Nanobody substitutions against a Desulfocurvibacter africanus response regulator

The surface covered by this nanobody consisted of two helical stretches and a loop between them, with a mix of nonpolar, polar and charged side chains. It belonged to the CheY-like receiver, AAA-type ATPase, and DNA-binding domain containing response regulator of Desulfocurvibacter africanus, and the sequence used may represent a single domain of that protein.

Target sequence: MKPSIPWRILVTDRNPRVRRLLCRELEREGFRVLSASGWSEIARAMDNGVDCVVMDLNLPSQAGQDGAVLLEQLKRNSPDVPVVVHAFSSEEALEAGTLRLASAVVEKSGNTEDLKAAVRRVLAHGSGGRKA

Starting nanobody (VHH, 118 residues): EVQLVESGGGLVQPGGSLRLSCAASDYTKIFALMGWYRQAPGKGREFVAAISLKGFTFYADSVKGRFTISRDNSKNTVYLQMNSLRAEDTAVYYCAAEPLDSYGFNYWGQGTQVTVSS

The predicted pose of the binder on its target:
């Protein structure tokens, strides 16, 4: 049964052009997409409720956050919301232990198909559903 | 209008601790974010920590691991537990809040002095 309201996906990325691309591609998949460029927008989006987060490991450090700390906070504060980490392979190698908290890890590449598939997969498993 | 009322500042030796409190005067005003900024002599105001309505926390790099922010929504109050204080933490600390219906920290306290001196 499809929900009467589209799944809400929060997209974060350090690069505004990447954020715009990801938003467009995920909206084309039928999701309601929210974007955030920094910690305050992320905090407010999480408080309002989202079904999945697409997370950049390297957001700007205005709040002193790196991706590992932010991932821990997301899982602590909203454990039922799946987090898909979207990162370059060099960042994945440096953060491998922390990335075990993620629901999926997707390498940044020249296309968005793997990211779309990961988002659909984590939502289908019900860990990011509308149960709350 | 809503006022933010700060307490807990003072003089402390290096390595010491202080706990700051900030209460909003109107319990019916809901703030999406409450937090702390500080301003040292001759410097601009800098972010210290913030906490969202549901407990999402953010810290400046310079205070991570030493400071803990918390919030009691029933009292519309934010706290800052400051441990392992250093001379560079000396500043006026300002409570700040962002209302639920708009972006930007639009509410500010008058500030409380924290002095870390050997």
């Amino acid at each position: 049964m499809k929900p009467s309201i589209p799944w809400r996906i929060l997209v974060t990325d350090r690069n505004p052009r990447v954020r715009r691309l990801l938003c467009r591609e995920l909206e084309r998949e039928g999701f309601r997409v929210l974007s955030a460029s920094g910690w305050s927008e992320i905090a407010r989006a999480m408080d309002n409720g989202v079904d999945c987060v697409v997370m950049d490991l390297n957001l700007p450090s205005q709040a002193g956050q790196d991706g590992a700390v932010l991932l821990e906070q997301l899982k602590r504060n909203s454990p039922d919301v799946p987090v898909v980490v979207h990162a370059f392979s060099s960042e994945e190698a440096l953060e491998a232990g922390t990335l075990r908290l993620a629901s999926a890890v997707v390498e940044k590449s020249g296309n968005t198909e793997d990211l779309k598939a990961a988002v659909r997969r984590v939502l289908a498993h019900g860990s990011g559903g509308r149960k709350a | 209008e809503v006022q933010l009322v700060e307490s807990g500042g003072g003089l402390v030796q290096p390595g010491g601790s202080l706990r700051l409190s900030c209460a909003a005067s109107d319990y019916t005003k809901i703030f999406a974010l409450m937090g702390w900024y500080r301003q040292a002599p001759g410097k601009g105001r800098e972010f210290v920590a913030a906490i969202s309505l549901k407990g999402f926390t953010f810290y400046a790099d310079s205070v991570k691991g030493r400071f803990t922010i918390s919030r009691d929504n029933s009292k519309n109050t934010v706290y800052l537990q400051m441990n392992s204080l250093r001379a560079e933490d000396t500043a006026v600390y300002y409570c700040a809040a962002e209302p639920l219906d708009s972006y930007g920290f639009n509410y500010w306290g008058q500030g409380t002095q924290v002095t870390v001196s050997s």

All structures, and the effect of every substitution, were computed rather than measured. Residues are numbered sequentially along each chain, without an antibody numbering scheme. Each step was made on the best design so far and compared with it, and every substitution was in the binder.

1. E98D shortened a CDR3 glutamate that lay against target R44 and formed a salt bridge with it. Computed binding went down sharply. The variant could not be placed on the target with confidence, so it had no contacts to interpret. Aspartate keeps the negative charge but is one carbon shorter, which suggested that reach mattered here.

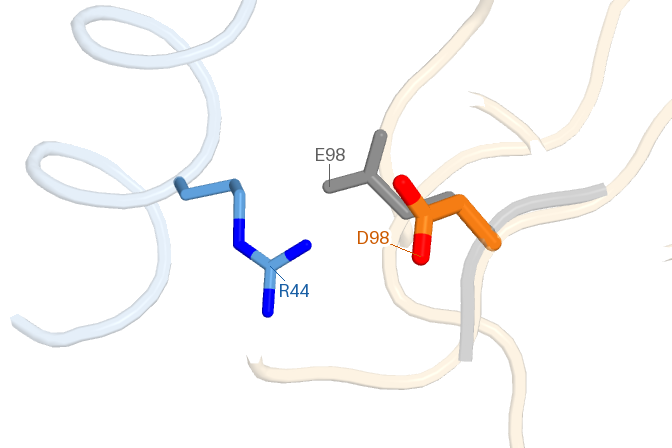
Binder substitution E98D near target R44, overlaid on the earlier design's pose, with the old side chain in gray, the new one in orange and the target in blue. The close-ups each come from a single predicted structure, whose polar contacts are dashed; the description keeps to bonds found in a majority of the models.

2. E98T replaced the same salt-bridging partner of target R44 with a small, neutral, polar residue. The design ranked far lower, and no reliable complex emerged. A threonine hydroxyl can form hydrogen bonds, but it probably could not stand in for a carboxylate on a longer side chain.

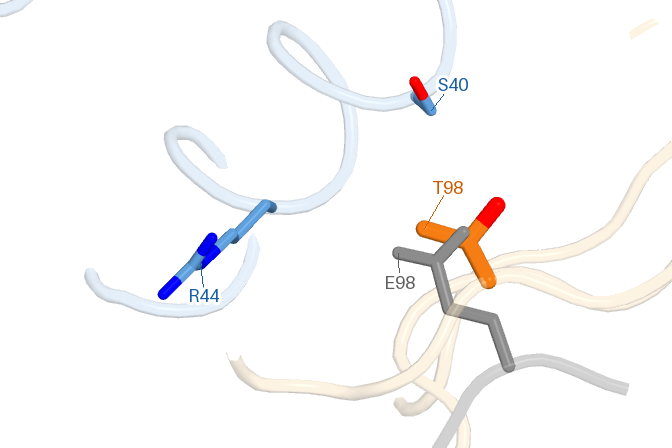
Binder substitution E98T with target S40 and R44.

3. K54L put leucine in place of a CDR2 lysine that rested on target D47 and made backbone-mediated hydrogen bonds with it. This was predicted to be very harmful, and the binder's position became uncertain. Leucine retains the backbone groups, so the likely loss lay in the side chain, where a positive charge beside an aspartate had given way to a branched hydrocarbon.

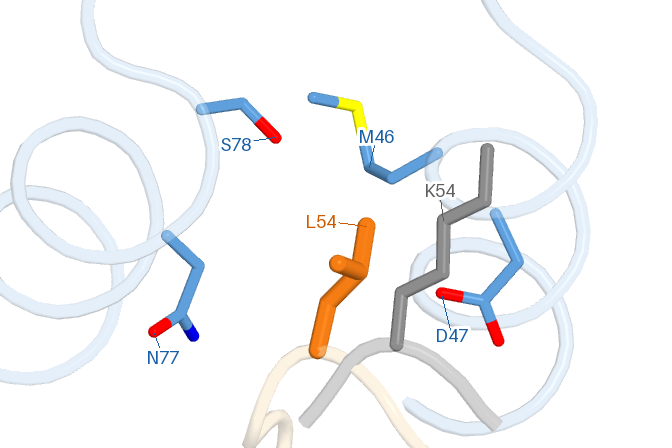
Binder substitution K54L with target M46, D47, N77 and S78.

4. E98M exchanged the CDR3 glutamate facing target R44 for a flexible, uncharged side chain of similar length. Predicted affinity was much lower, with no dependable binding geometry. Taken with the aspartate and threonine results, this implied that position 98 needed length and negative charge together. The starting sequence remained the best design so far.

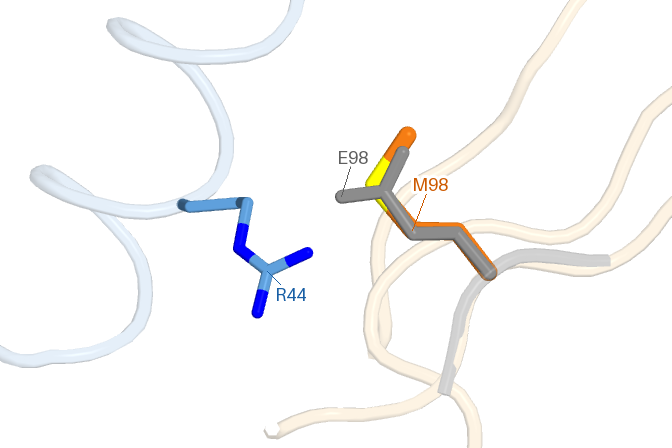
Binder substitution E98M beside target R44, overlaid on the earlier design's pose.

5. L33I and F56L were made together. In CDR1, L33 had only grazed target S40 and A43, while F56 in CDR2 had spread across target A43, M46, L70, Q73, L74 and N77. The pair was predicted to boost binding and was carried forward. I33 now leaned on target W39, and L56 covered a smaller patch of target A43, Q73 and L74. Binder E98 gained a hydrogen bond to target S40 and kept its salt bridge to R44, though not its packing there, and binder F47 left target W39. A better nonpolar fit was a plausible cause, but neither substitution could be credited alone.

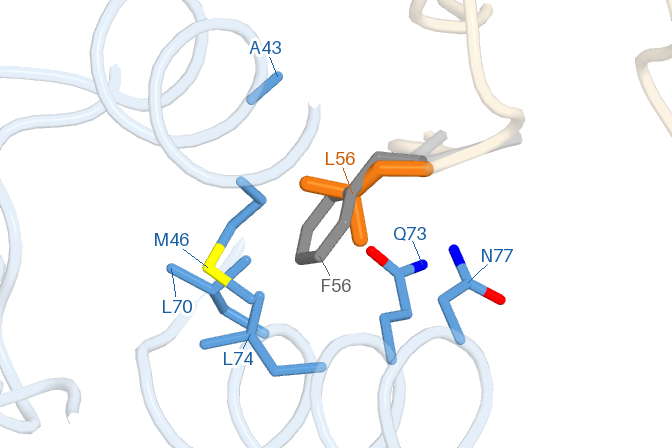
Binder substitution F56L among target A43, M46, L70, Q73, L74 and N77.

6. G55R added a long, positive side chain to a CDR2 glycine whose backbone hydrogen-bonded to target N77. Computed binding stayed about level, and glycine was kept. The arginine only brushed N77 and the hydrogen bond was gone, suggesting that this bond contributed little and that the side chain found no useful partner.

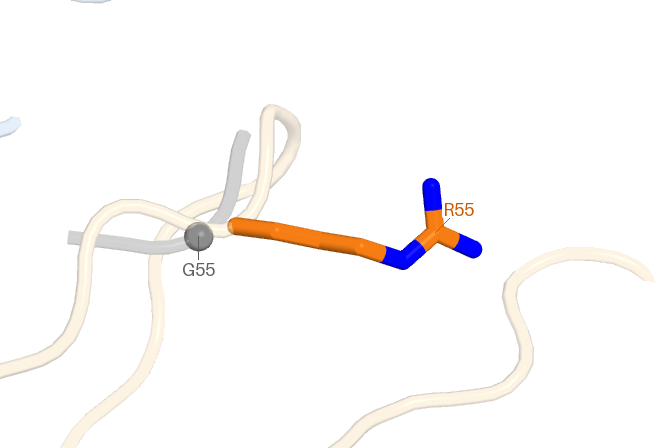
Binder substitution G55R, with no target residue near enough to be drawn.

7. A32E introduced an acid at a CDR1 alanine that sat against target R44. The variant ranked lower and was dropped. E32 touched R44 but also target D47, bringing like charges close. Binder G55 and T57 lost backbone hydrogen bonds to target N77 and Q73, respectively, although some nonpolar contacts were gained elsewhere. Repulsion from D47 probably outweighed any attraction to R44.

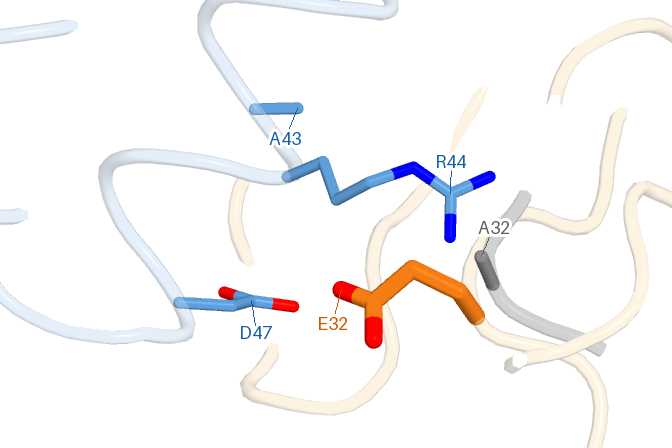
Binder substitution A32E with target A43, R44 and D47.

8. K54R and E98D each preserved a charge. Binder K54 had been hydrogen-bonded to target D47, and binder E98 had engaged target S40 and R44. Together they were predicted to diminish binding greatly, and no trustworthy pose was found. E98D had caused a similar fall by itself in step 1 and could account for this one, leaving the effect of K54R unknown.

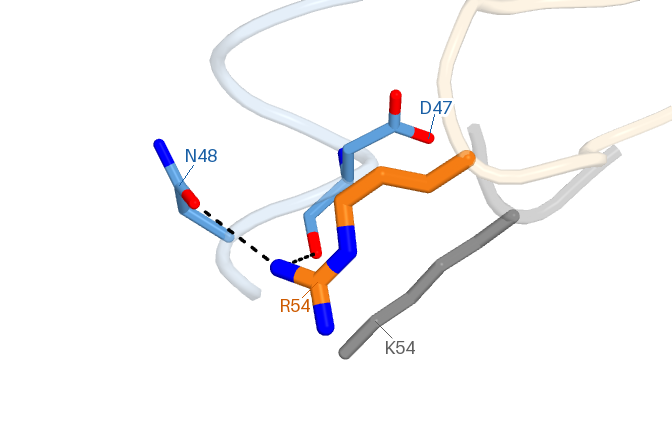
Binder substitution K54R with target D47 and N48.

9. A50Y and L53Q altered CDR2, where A50 touched target W39 and the backbone of L53 hydrogen-bonded to target D47. The combination was predicted to be harmless but offered no clear gain, so it was not retained. Y50 and Q53 preserved those contacts. Framework D61 gained a hydrogen bond to target Q65, while binder G55 and T57 lost backbone bonds to target N77 and Q73. These gains and losses may have cancelled out.

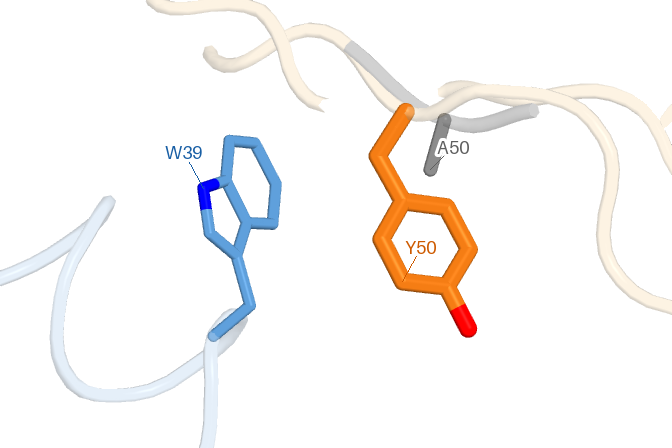
Binder substitution A50Y beside target W39.

10. I33Y placed a large aromatic ring at the CDR1 position in contact with target W39. Computed binding went down steeply, and the binder had no well-defined placement. Leucine and isoleucine had both been accommodated here, so tyrosine was probably too bulky for the space against the helix.

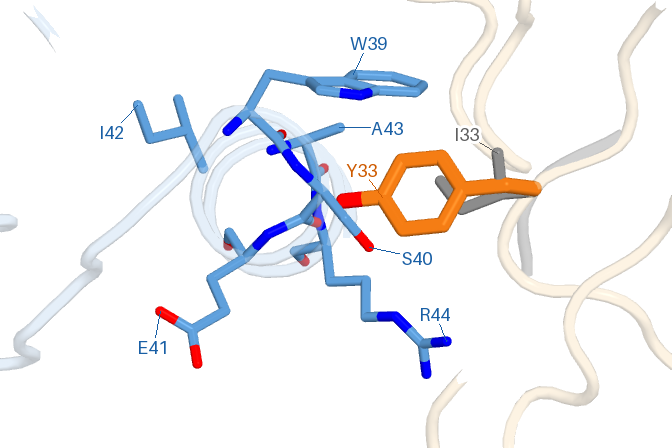
Binder substitution I33Y with target W39 through R44, overlaid on the earlier design's pose.

11. L53R gave a positive charge to the CDR2 residue whose backbone bonded to target D47. Predicted affinity was higher, and this became the best design so far. R53 showed only the same backbone hydrogen bond, so the contacts did not explain the gain. Longer-range attraction to the acidic D47 was one possibility, consistent with the lack of gain when neutral glutamine was tried alongside A50Y.

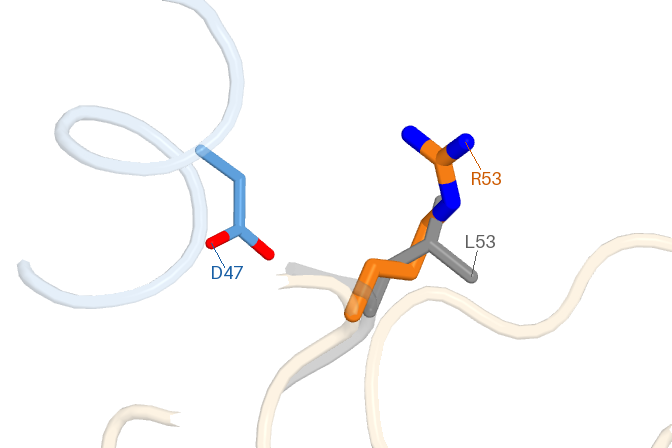
Binder substitution L53R beside target D47.

12. F58L reduced the size of a CDR2 residue that lay on target W39 and the target loop residues A63, G64 and Q65. The design ranked higher, and the substitution was kept. L58 held all of these contacts except G64. Binder R53 now packed against target D47, formed a salt bridge with it and hydrogen-bonded to target N48, while binder L56 lost touch with target L74. The smaller side chain may have let CDR2 settle into a position where the arginine could engage.

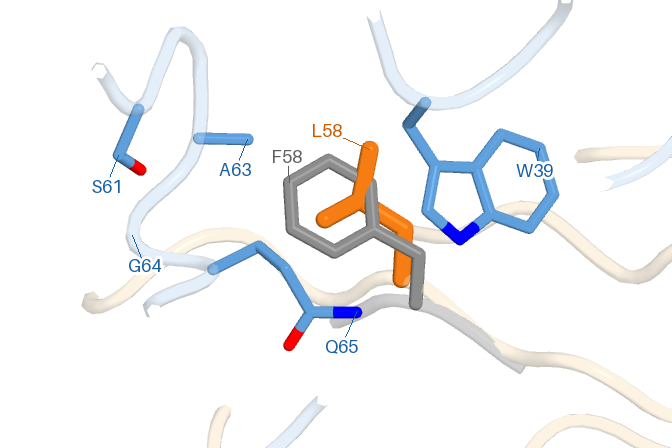
Binder substitution F58L with target W39, S61, A63, G64 and Q65.

13. L56H brought a polar ring to the CDR2 position that by then nestled among target W39, A43, L70 and Q73. It was predicted to be harmful, and leucine stayed. H56 instead contacted target M46 and N77 and hydrogen-bonded to target D47 and S78. Binder R53 lost its salt bridge to D47, and binder T57 lost a backbone bond to W39. The new polar contacts apparently did not repay the loss of that bridge and of the leucine's packing.

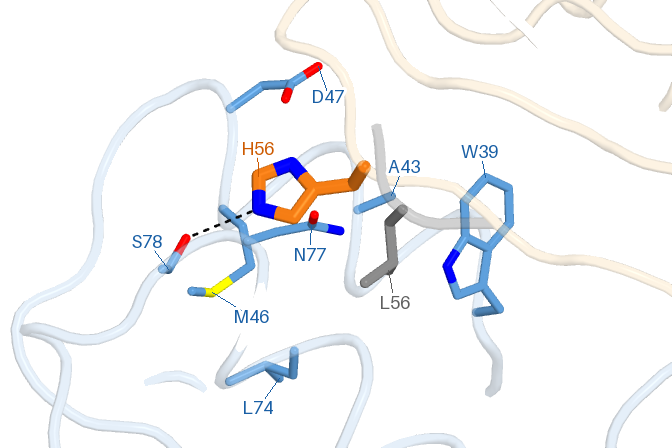
Binder substitution L56H with target residues including W39, A43, M46, D47, N77 and S78.

14. S52R and L100I were combined. In CDR2, S52 had hydrogen-bonded to target D47, and in CDR3 the backbone of L100 had bonded to target R44. Predicted affinity was far lower, and the complex could not be modelled reliably. Arginine may have crowded a site suited to serine, or the branching of isoleucine may have disturbed the CDR3 backbone. The two effects could not be separated.

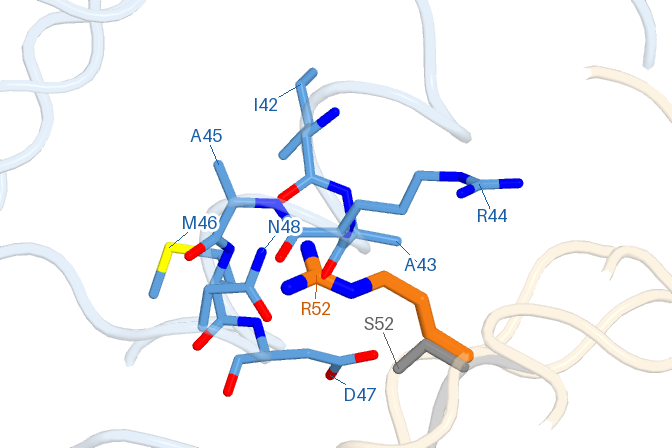
Binder substitution S52R with target I42 through N48, overlaid on the earlier design's pose.

15. G55K put lysine at the CDR2 glycine that bonded through its backbone to target N77. The ranking was essentially unchanged, and the substitution was not adopted. K55 kept the backbone bond and added no other contact. As with arginine in step 6, the position seemed to have room for a long, basic side chain but nothing for it to grip.

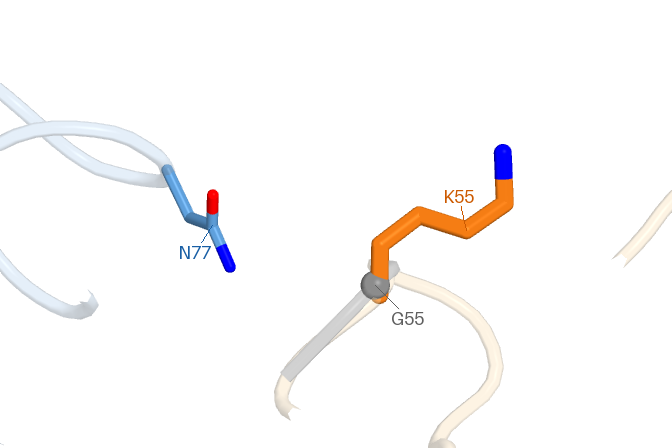
Binder substitution G55K beside target N77.

16. I33L and L56F restored the starting residues at two positions. Binder I33 had been touching target W39, and binder L56 target W39, A43, L70 and Q73. Computed binding went down, so the pair was discarded. L33 moved onto target S40, and F56 extended over target W39, I42, A43, M46, L74 and N77. Binder R53 lost its salt bridge to target D47 and its hydrogen bond to N48. The result agreed with step 5, again without isolating either position, and showed that a broader contact patch need not rank higher.

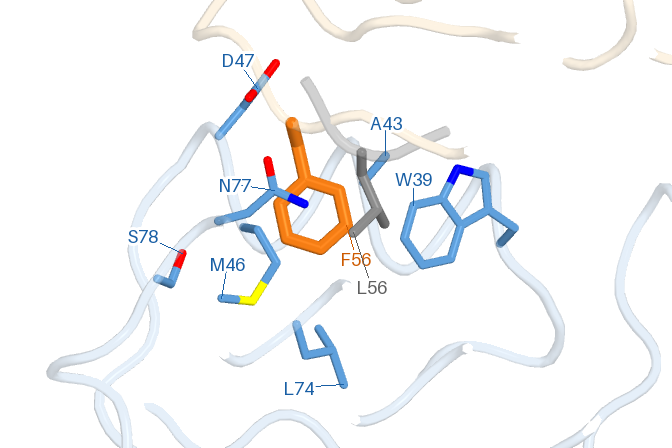
Binder substitution L56F with target residues including W39, A43, M46, L74 and N77.

17. L56V shortened the CDR2 leucine lying against target W39, A43, L70 and Q73 while keeping it nonpolar. The substitution was predicted to diminish binding and was not kept. V56 reached only A43. Binder S52, T57 and Y59 picked up contacts with target A43, N77 and Q65, respectively, but binder R53 lost its salt bridge to target D47 and its bond to N48. Valine was probably too short to fill the site while holding CDR2 in the same position.

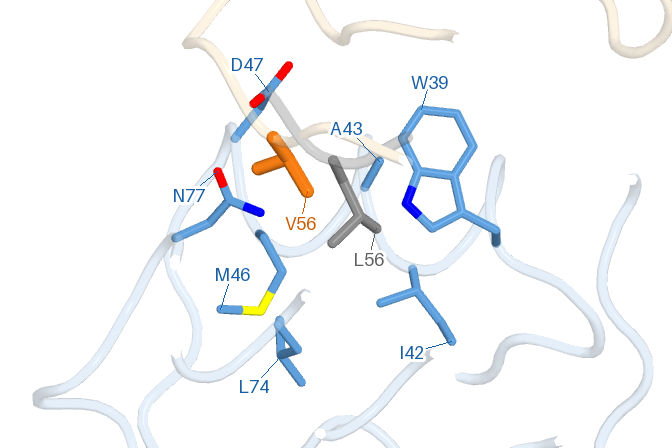
Binder substitution L56V with target residues including W39, I42, A43, M46 and L74.

The best design overall came from step 12 and carried L33I, L53R, F56L and F58L. It ranked far higher than the start, and its interface was predicted with confidence.

Final nanobody: EVQLVESGGGLVQPGGSLRLSCAASDYTKIFAIMGWYRQAPGKGREFVAAISRKGLTLYADSVKGRFTISRDNSKNTVYLQMNSLRAEDTAVYYCAAEPLDSYGFNYWGQGTQVTVSS

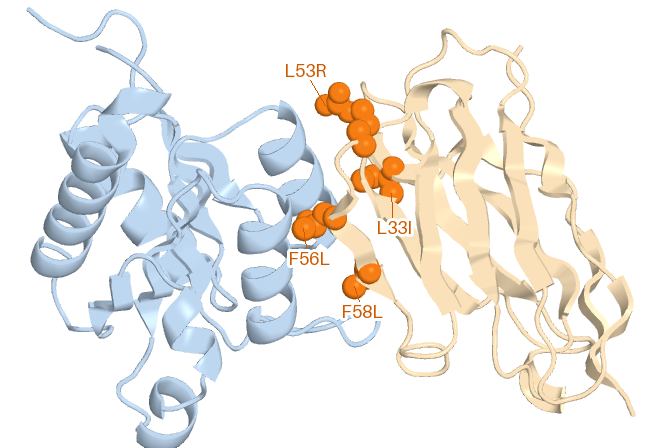
The whole final complex, with the target in pale blue, the binder in pale orange and the side chains that differ from the start as orange spheres.

Against this target, the predictions favored a binder that matched the neighboring charges of target R44 and D47 separately. R44 called for glutamate at binder position 98, supported by the CDR3 backbone at P99, L100 and S102 and by packing from Y103. D47 was best served by binder S52 followed by the basic R53 and K54. Around target W39 and A43, the favored side chains were medium-sized and aliphatic: isoleucine at binder position 33 and leucine at 56 and 58, with binder T57 hydrogen-bonding to target W39, Q65 and Q73. Binder position 55 accepted long basic residues without benefit.

The predictions disfavored a shorter or uncharged residue at binder position 98, leucine at 54, glutamate at 32 near target D47, tyrosine at 33, histidine or valine at 56, and the pairing of S52R with L100I. Added hydrogen bonds or wider packing did not raise computed binding in variants that also lost the salt bridge between binder R53 and target D47.